The target is a RES domain-containing protein from a Vulcanimicrobiota bacterium, and the sequence here may be just one domain of it.

Target: MIRAWRLTRRTHAVPSSAAFSGRGAELNGGRWNAVGTPAAYGSASAALAALEYLVHVDPEELPADLVFAEVSFDEVDVESCTPPPGWRESGSETAVTFGEAWLHEQRSLVLAVPSAVIAFEMNYVFNPAHDRAGTLTVAENLIDFIFDDRLLPLSGRQEHPRQGP

Starting 90-residue minibinder: SLRHAAEIAEMRRLLATGSDENAEIALDEVGRLAETGSKLLRRLYRHAEEAAEEHRASTDPKEAAMPKLNVEIVMLAFIREDEIEEREAQ

Structure prediction before any mutation:
């Protein structure tokens, strides 16, 4: 059994299986999927999952409801890849083309990929459309990620801009 | 390779043992490396250090092991920044 983690807003992880539905990446695209194709993402360690999130947000604007969701899966369902040249570049078309082929061909349930954040660390891509997707076991318990800003210097304690109606 | 490969390897080894003492040593090491780092890296280090202080002050046996996850996050953040700096110096 292999474990992977994703850090996300609690509102996107109720029930916990929603954290691995692939809906977020379907709407916004990801490194290994195009907009319109569901794909779920996780990291091989909780620390990497946290860093994956944190490098893309303003640290002064961190949500207060961040949680780790955990998924377990069988090693036999994991495909290793040699990533295509240029996979690490932001908006990489070769990474998206590679991942789209893997997703549409449904070769395997889980693809092991390097992290663009730290290339010798591993992330996992999950195909929600794969016929074995029901074998993914998402832990019911979510683990709070507490990043208390009362002890941080500066205005990191400020409220984010209010949403308009 | 990374300019701090030996320090990074040692921090990984210390954290892999699961020992609170080794996690404290790793925290001290990454703290020295983080002093000139980005705002994100320094903020992550300060949070990890404060959590470690709370753990050291706790007398509740259920309040747990040293919060090693925070140290791991700082270490990974440093590794990322060191790799970026190395690439830009090339």
């Amino acid at each position: 059994m292999i474990r992977a983690w994703r850090l996300t807003r609690r509102t996107h992880a109720v029930p916990s299986s929603a954290a691995f539905s692939g809906r977020g990446a379907e709407l916004n695209g990801g490194r290994w999927n195009a907009v319109g194709t569901p794909a779920a993402y996780g990291s091989a360690s909780a620390a990497l999952a946290a860093l994956e999130y944190l490098v893309h947000v303003d640290p002064e604007e961190l949500p207060a409801d961040l949680v780790f969701a955990e998924v377990s899966f069988d090693e036999v369902d994991v495909e290793s890849c040699t990533p295509p040249p240029g996979w690490r570049e932001s908006g990489s078309e070769t990474a998206v083309t590679f991942g789209e082929a893997w997703l549409h061909e449904q070769r395997s349930l889980v693809l092991a990929v390097p992290s663009a954040v730290i290339a010798f660390e591993m992330n996992y891509v999950f195909n929600p459309a794969h016929d074995r997707a029901g074998t993914l076991t998402v832990a019911e318990n979510l683990i709070d990620f507490i990043f208390d800003d009362r002890l941080l210097p500066l205005s990191g304690r400020q409220e984010h801009p209010r949403q308009g109606p | 390779s990374l300019r701090h490969a030996a320090e990074i390897a040692e921090m990984r080894r210390l954290l892999a043992t699961g020992s609170d003492e080794n996690a404290e040593i790793a925290l001290d090491e990454v703290g020295r490396l983080a002093e000139t780092g980005s705002k994100l890296l320094r903020r992550l280090y300060r949070h990890a250090e404060e959590a470690a202080e709370e753990h050291r002050a706790s007398t509740d046996p259920k309040e747990a092991a040293m919060p090693k996850l925070n140290v791991e996050i700082v270490m990974l953040a440093f590794i990322r920044e060191d790799e970026i700096e190395e690439r830009e110096a090339q």

The site combines a hydrophobic helical stretch (target Ala46 to Val55) with loops around Ile118, Phe120 and Phe145, bordered by charged residues such as Arg88 and Glu121. The binder meets it mainly with helices 3 and 4.

All structures and outcomes here are computed, so each verdict comes from a prediction and none from an assay. Every variant is built on and compared with the best design so far, which I call the reference. Edits always refer to binder positions.

## Variant 1: L40R, H47I, N70Q

In helix 3, Leu40 rests on target Pro59, while His47 touches target Phe147 and hydrogen-bonds to the Ile146 backbone. Asn70, in helix 4, only grazes target Phe145. Introducing these edits increases predicted affinity, and this becomes the reference.

The binder shifts its pose. Gln70 lies against target Phe145 and Asp148 and hydrogen-bonds to the backbone of Ile146 and Asp148. Ile47 meets target Arg150, and Arg40 sits near the like-charged target Arg157. Glutamine's extra reach may help, but the credit can't be divided.

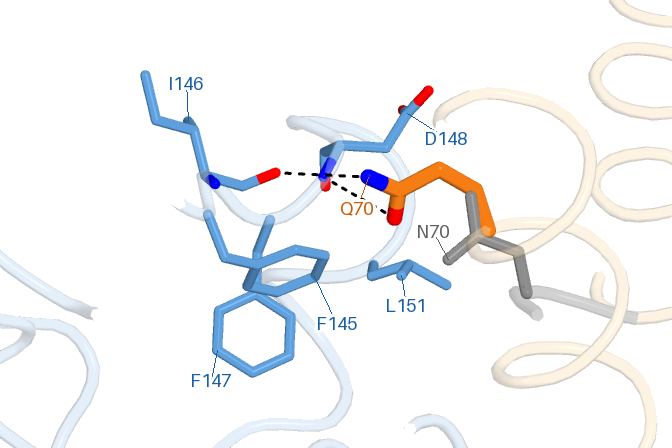
N70Q beside target Phe145, Ile146 and Asp148, with the old side chain gray, the new one orange and target residues blue. Dashes in these pictures mark polar contacts in a single prediction; some don't hold up in repeat predictions, and the text doesn't count them.

## Variant 2: V74D, E81S

In helix 4, Val74 contacts target Leu151 and Glu81 forms a salt bridge with target Arg157. For this binder, the pair is predicted to hinder binding badly, and no reliable pose emerges. A carboxylate against leucine is a plausible cause, though the lost salt bridge could contribute.

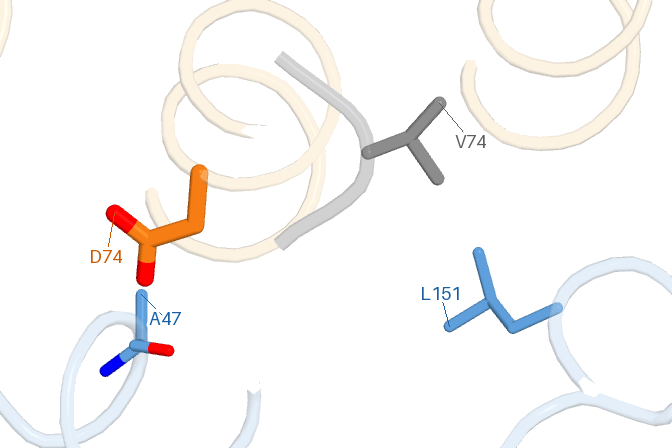
V74D overlaid on the reference pose, with target Ala47 and Leu151.

## Variant 3: A5T, R12I, E88D

In helix 1, Ala5 has no consistent target contact and Arg12 pairs with target Glu121. In helix 4, Glu88 pairs with target Arg157. For these edits, predicted binding is steady, so the reference stays.

Ile12 lies against target Phe120 and Glu121, while Thr5 and Asp88 make no lasting contact. Both salt bridges look dispensable, although the new packing may offset their loss.

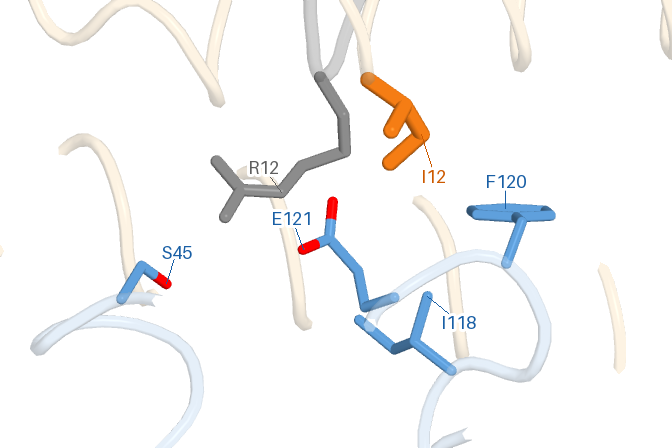
R12I near target Ile118, Phe120 and Glu121.

## Variant 4: R12K

This changes only Arg12, the partner of target Glu121. The prediction classes it as affinity-neutral. Lys12 touches target Phe120 and hydrogen-bonds to its backbone, again suggesting that this position can trade one contact for another.

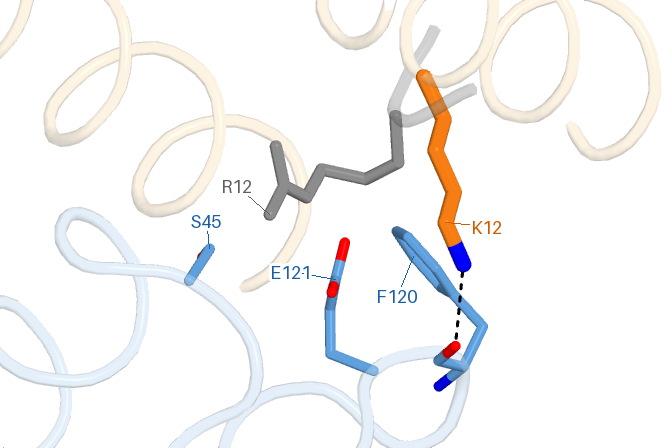
R12K near target Ser45, Phe120 and Glu121.

## Variant 5: E81D

Glu81 both packs against and pairs with target Arg157. For the E81D variant, predicted affinity stays level. The shorter Asp81 loses its hold, while binder Arg40 settles against that arginine. The bridge seems optional, which points toward V74D as the larger problem in variant 2.

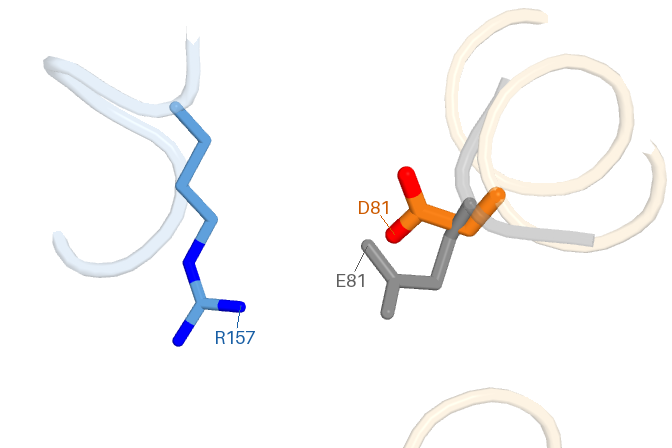
E81D beside target Arg157.

## Variant 6: E50W, I84W, E88H

Glu50, in helix 3, pairs with target Arg150. In helix 4, Ile84 skims target Arg157 and Glu159, and Glu88 pairs with Arg157. This variant is predicted to be a much worse binder than the reference.

Trp50 packs on target Arg150, Trp84 reaches target His160, and His88 has no stable partner. Binder Arg80 and Arg87 also lose polar links to the target's Arg157–Glu159 stretch. Bulky rings may suit this charged edge poorly, but no one edit can be blamed.

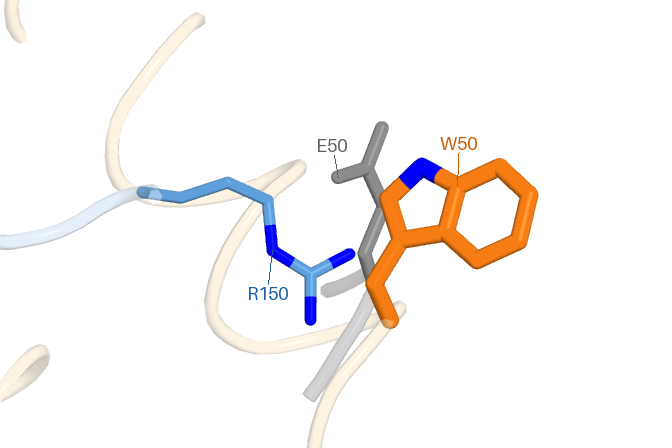
E50W beside target Arg150.

## Variant 7: E88Q

This removes the charge that Glu88 offers target Arg157. Introducing E88Q leaves predicted affinity essentially unchanged. Gln88 makes no steady contact, and binder Ile84 now touches target Glu159. As in variant 3, this bridge appears to add little.

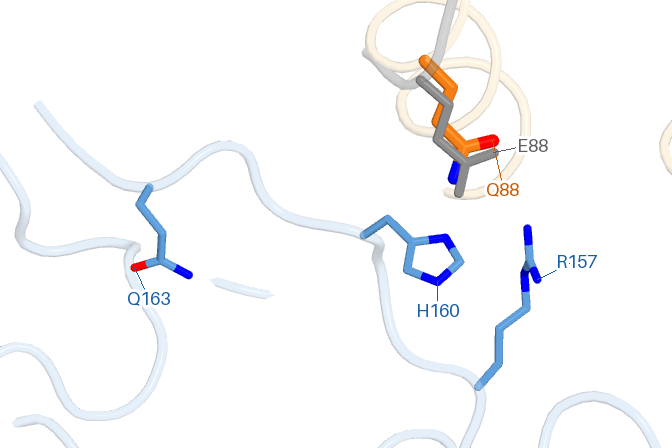
E88Q with target Arg157, His160 and Gln163.

## Variant 8: R43L, V74Y, R80D

Arg43, in helix 3, brushes target Arg150 and Pro153, and Val74 touches target Leu151. Arg80, in helix 4, lies across target Val55, Val117 and Ile118 and hydrogen-bonds to the Arg157 backbone. For this binder, the combination is predicted to hinder binding severely.

The complex has no dependable pose. Aspartate lacks both arginine's long nonpolar stem and its hydrogen-bond donors, and tyrosine may crowd position 74. Either could explain the drop.

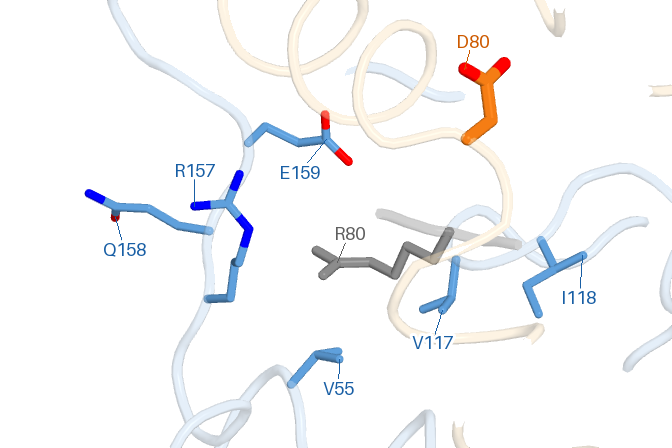
R80D overlaid on the reference pose, with target Val55, Val117, Ile118 and Arg157.

## Variant 9: R40E, Q70L, R80D

Arg40 sits near target Arg157, Gln70 bonds to the backbone of target Ile146 and Asp148, and Arg80 spans target Val55, Val117 and Ile118. For these edits, predicted binding is far lower, again without a trustworthy pose.

Any relief of repulsion at position 40 is evidently not enough. R80D is the shared suspect with variant 8, but Leu70 also gives up side-chain hydrogen bonding.

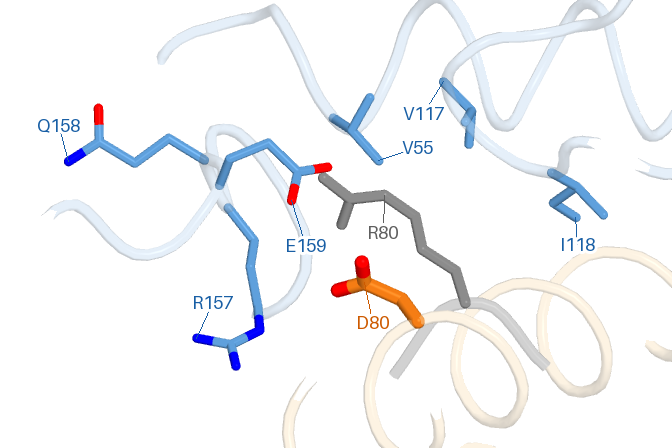
R80D superimposed on the reference pose, with target Val55, Val117, Ile118 and Glu159.

## Variant 10: A5N, Q70S, I79V

Ala5 has no regular partner, Gln70 holds the target's Phe145–Asp148 loop, and Ile79, in helix 4, just reaches target Ile118. The modelled result is strongly affinity-reducing.

Asn5 and Ser70 make no steady contact, and Val79 touches target Phe120. Losing the loop hydrogen bonds is the most visible change, but this variant can't establish it as the cause.

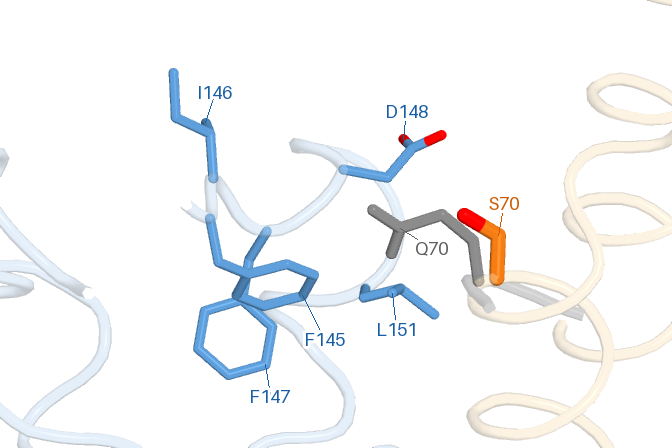
Q70S beside target Phe145, Ile146 and Asp148.

## Variant 11: I8V, Q70S

Ile8, in helix 1, rests on target Phe120, and Gln70 grips the target loop as before. For this variant, predicted affinity stays about level.

Val8 keeps the Phe120 contact, while Ser70 only grazes target Asp148. So the Gln70 hydrogen bonds are not essential, and the drop in variant 10 probably involves A5N, I79V or the combination. The contacts don't say which.

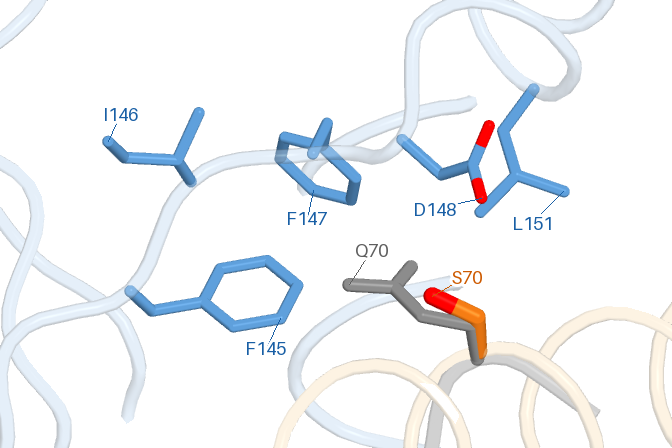
Q70S with target Phe145, Phe147, Asp148 and Leu151.

## Variant 12: L76V, E83Q, E88L

Along helix 4, Leu76 nestles against target Ala47, Leu48 and Ile118, Glu83 pairs with target Arg88, and Glu88 pairs with target Arg157. This variant is expected to bind far worse than the reference, and its placement is uncertain.

Valine is shorter and less helix-friendly than leucine, so it may underfill a central hydrophobic spot. That is my best guess, since L76V is not tested alone.

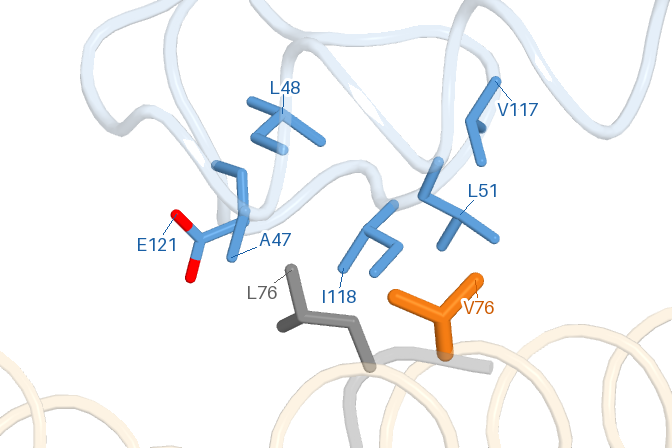
L76V overlaid on the reference pose, with target Ala47, Leu48 and Ile118.

## Variant 13: A77M

Ala77, in helix 4, makes only glancing contact with target Leu51 and Leu154. Introducing A77M increases predicted affinity, and it joins the reference.

Met77 reaches target Leu54, Leu151 and Leu154. A long, flexible nonpolar side chain likely fills space that alanine leaves open among these leucines. Binder Arg80 also takes over the salt bridge to target Glu159 from binder Arg87.

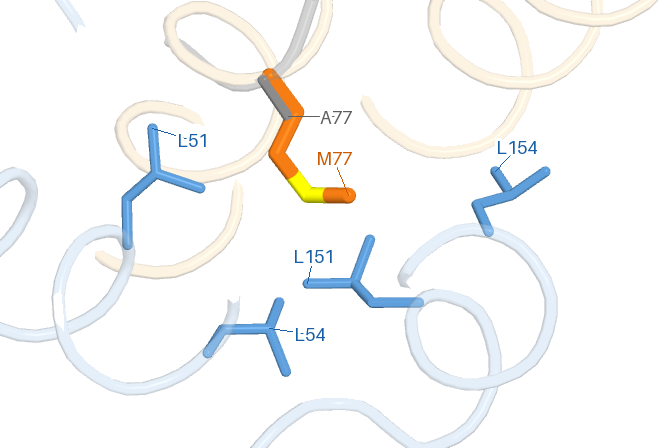
A77M among target Leu51, Leu54, Leu151 and Leu154.

## Variant 14: Q70K, I73D

Gln70 lies along the target's Phe145–Asp148 loop, and Ile73, a helical turn away, contacts target Ala47, Ala50 and Phe145. For this binder, the pair is predicted to hinder binding sharply, leaving no credible pose. Burying aspartate in that nonpolar patch is the likelier problem, though Lys70 may add to it.

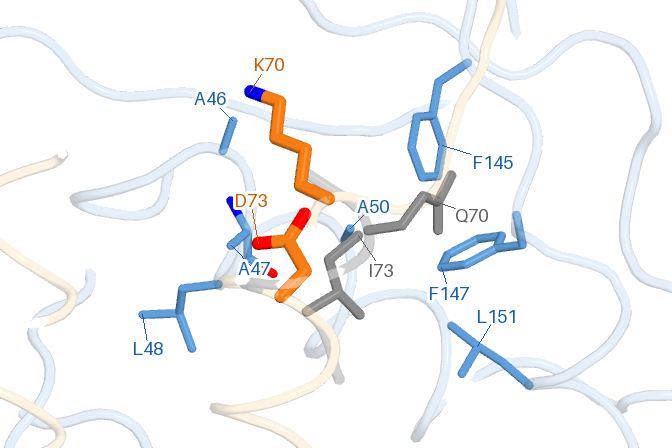
Q70K and I73D overlaid on the reference pose, with target Ala47, Ala50 and Phe145.

## Variant 15: E85Y

Glu85, late in helix 4, hardly touches target Arg157. For E85Y, predicted binding is much lower.

Tyr85 finds no steady partner. Elsewhere, binder Arg12 loses target Phe120 and binder Arg43 loses target Leu154, while Met77 picks up target Leu51. The local contacts don't explain so large a drop.

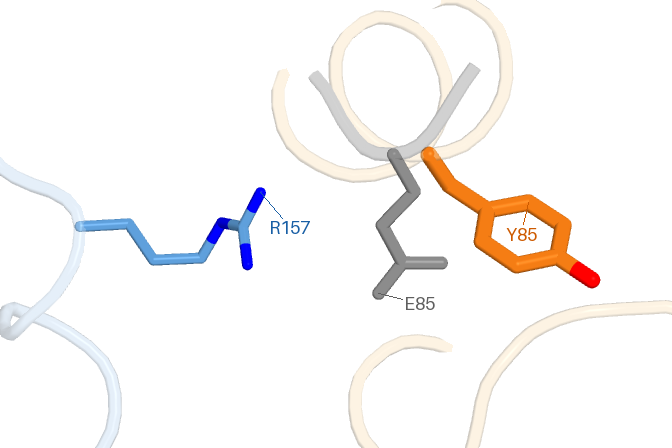
E85Y near target Arg157.

## Variant 16: I73L

Ile73 sits against target Ala47, Ala50 and Phe145. The change comes out as affinity-neutral in the prediction, so isoleucine stays.

Leu73 contacts target Ala50, Leu51, Phe147 and Leu151, while binder Gln70 lets go of target Asp148. The patch seems to accept either shape of aliphatic side chain.

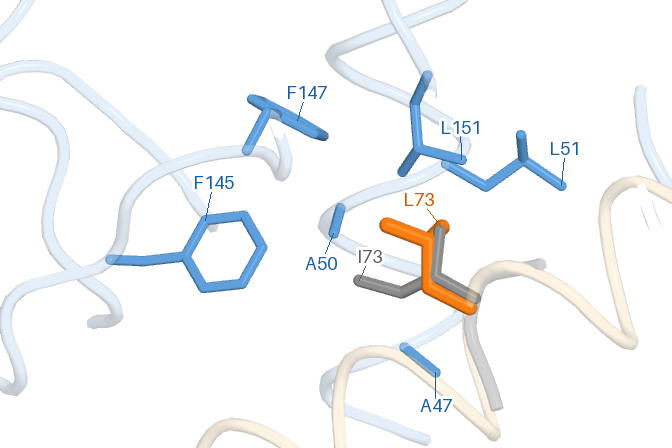
I73L among target Ala47, Ala50, Leu51, Phe145 and Phe147.

## Variant 17: E50D, E83P, E85A

Glu50 pairs with target Arg150, Glu83 pairs with target Arg88, and Glu85 skims target Arg157. For this variant, predicted affinity falls steeply.

Asp50 keeps its salt bridge, Pro83 and Ala85 have no lasting contacts, and binder Ile8 loses target Phe120. Proline probably disrupts helix 4, but variant 15 makes position 85 a suspect too.

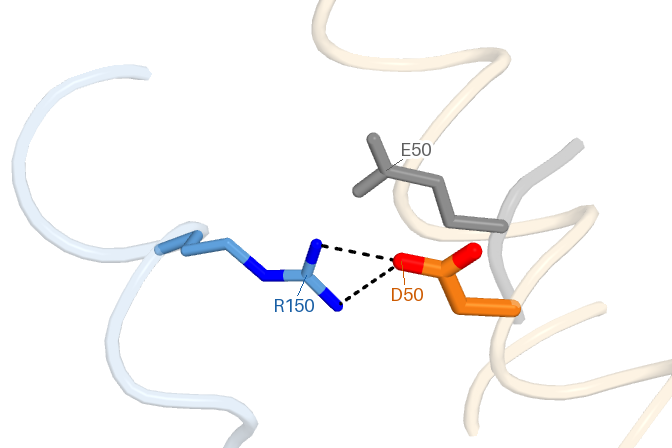
E50D beside target Arg150.

## Variant 18: A51L, E83L

Ala51, in helix 3, scarcely reaches target Arg150, and Glu83 pairs with target Arg88. This variant is predicted to be a better binder than the reference, and both edits are kept.

Leu51 of the binder packs on target Asp148 and Arg150, and Leu83 packs on target Phe120. Added nonpolar contact plausibly outweighs the lost salt bridge, though neither edit is isolated. Losing that bridge is therefore unlikely to explain variants 12 and 17 by itself.

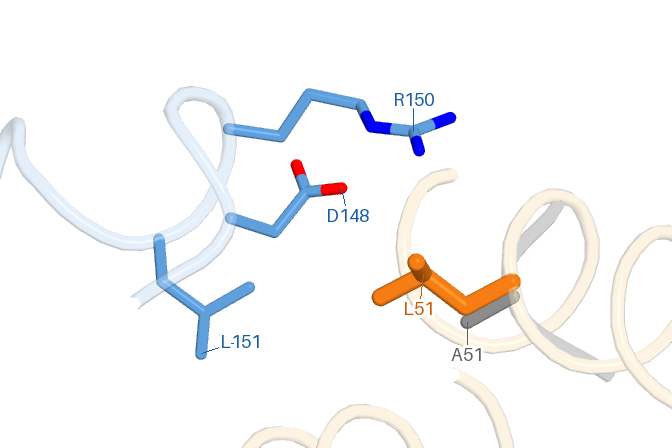
A51L beside target Asp148, Arg150 and Leu151.

## What the target wants

The best design is variant 18, carrying L40R, H47I, A51L, N70Q, A77M and E83L. It is predicted to bind far better than the start, with a confidently modelled interface.

Final sequence: SLRHAAEIAEMRRLLATGSDENAEIALDEVGRLAETGSKRLRRLYRIAEELAEEHRASTDPKEAAMPKLQVEIVMLMFIREDLIEEREAQ

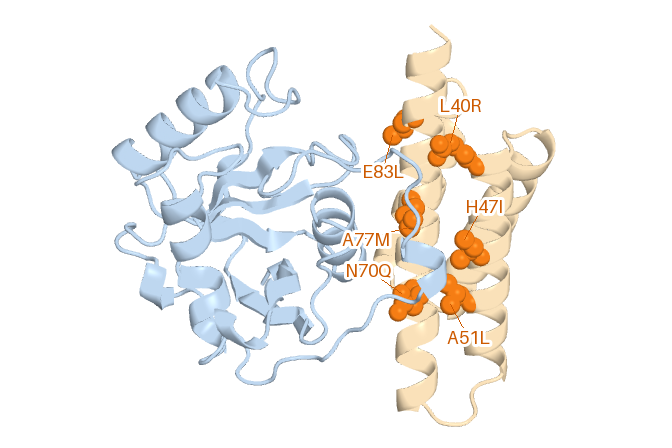
The final complex, with the target pale blue, the binder pale orange and side chains that differ from the start as orange spheres.

The predictions favor a well-filled hydrophobic face on binder helix 4. That means Leu69, isoleucine or leucine at 73, Val74, Leu76 and a long nonpolar residue at 77, where methionine is the only gain traced to a single edit. Arg80 suits the border, laying its stem on target Val55, Val117 and Ile118 while its tip reaches Glu159. Gln70 fits the target's Phe145–Asp148 loop, though serine can be tolerated.

Around that core, the favored design covers target Phe120 with binder Leu2, Ile8 and Leu83. It surrounds target Arg150 with nonpolar Ile47 and Leu51 and acidic Glu50 and Glu54. The salt bridges from binder positions 12, 81, 83 and 88 appear replaceable.

The predictions argue against aspartate at 73, 74 or 80, shortening Leu76, proline in helix 4, and large aromatics at 50, 74 or 84, although all of these are inferred from combined edits. Tyrosine at 85 is disfavored on its own, for reasons the contacts leave open.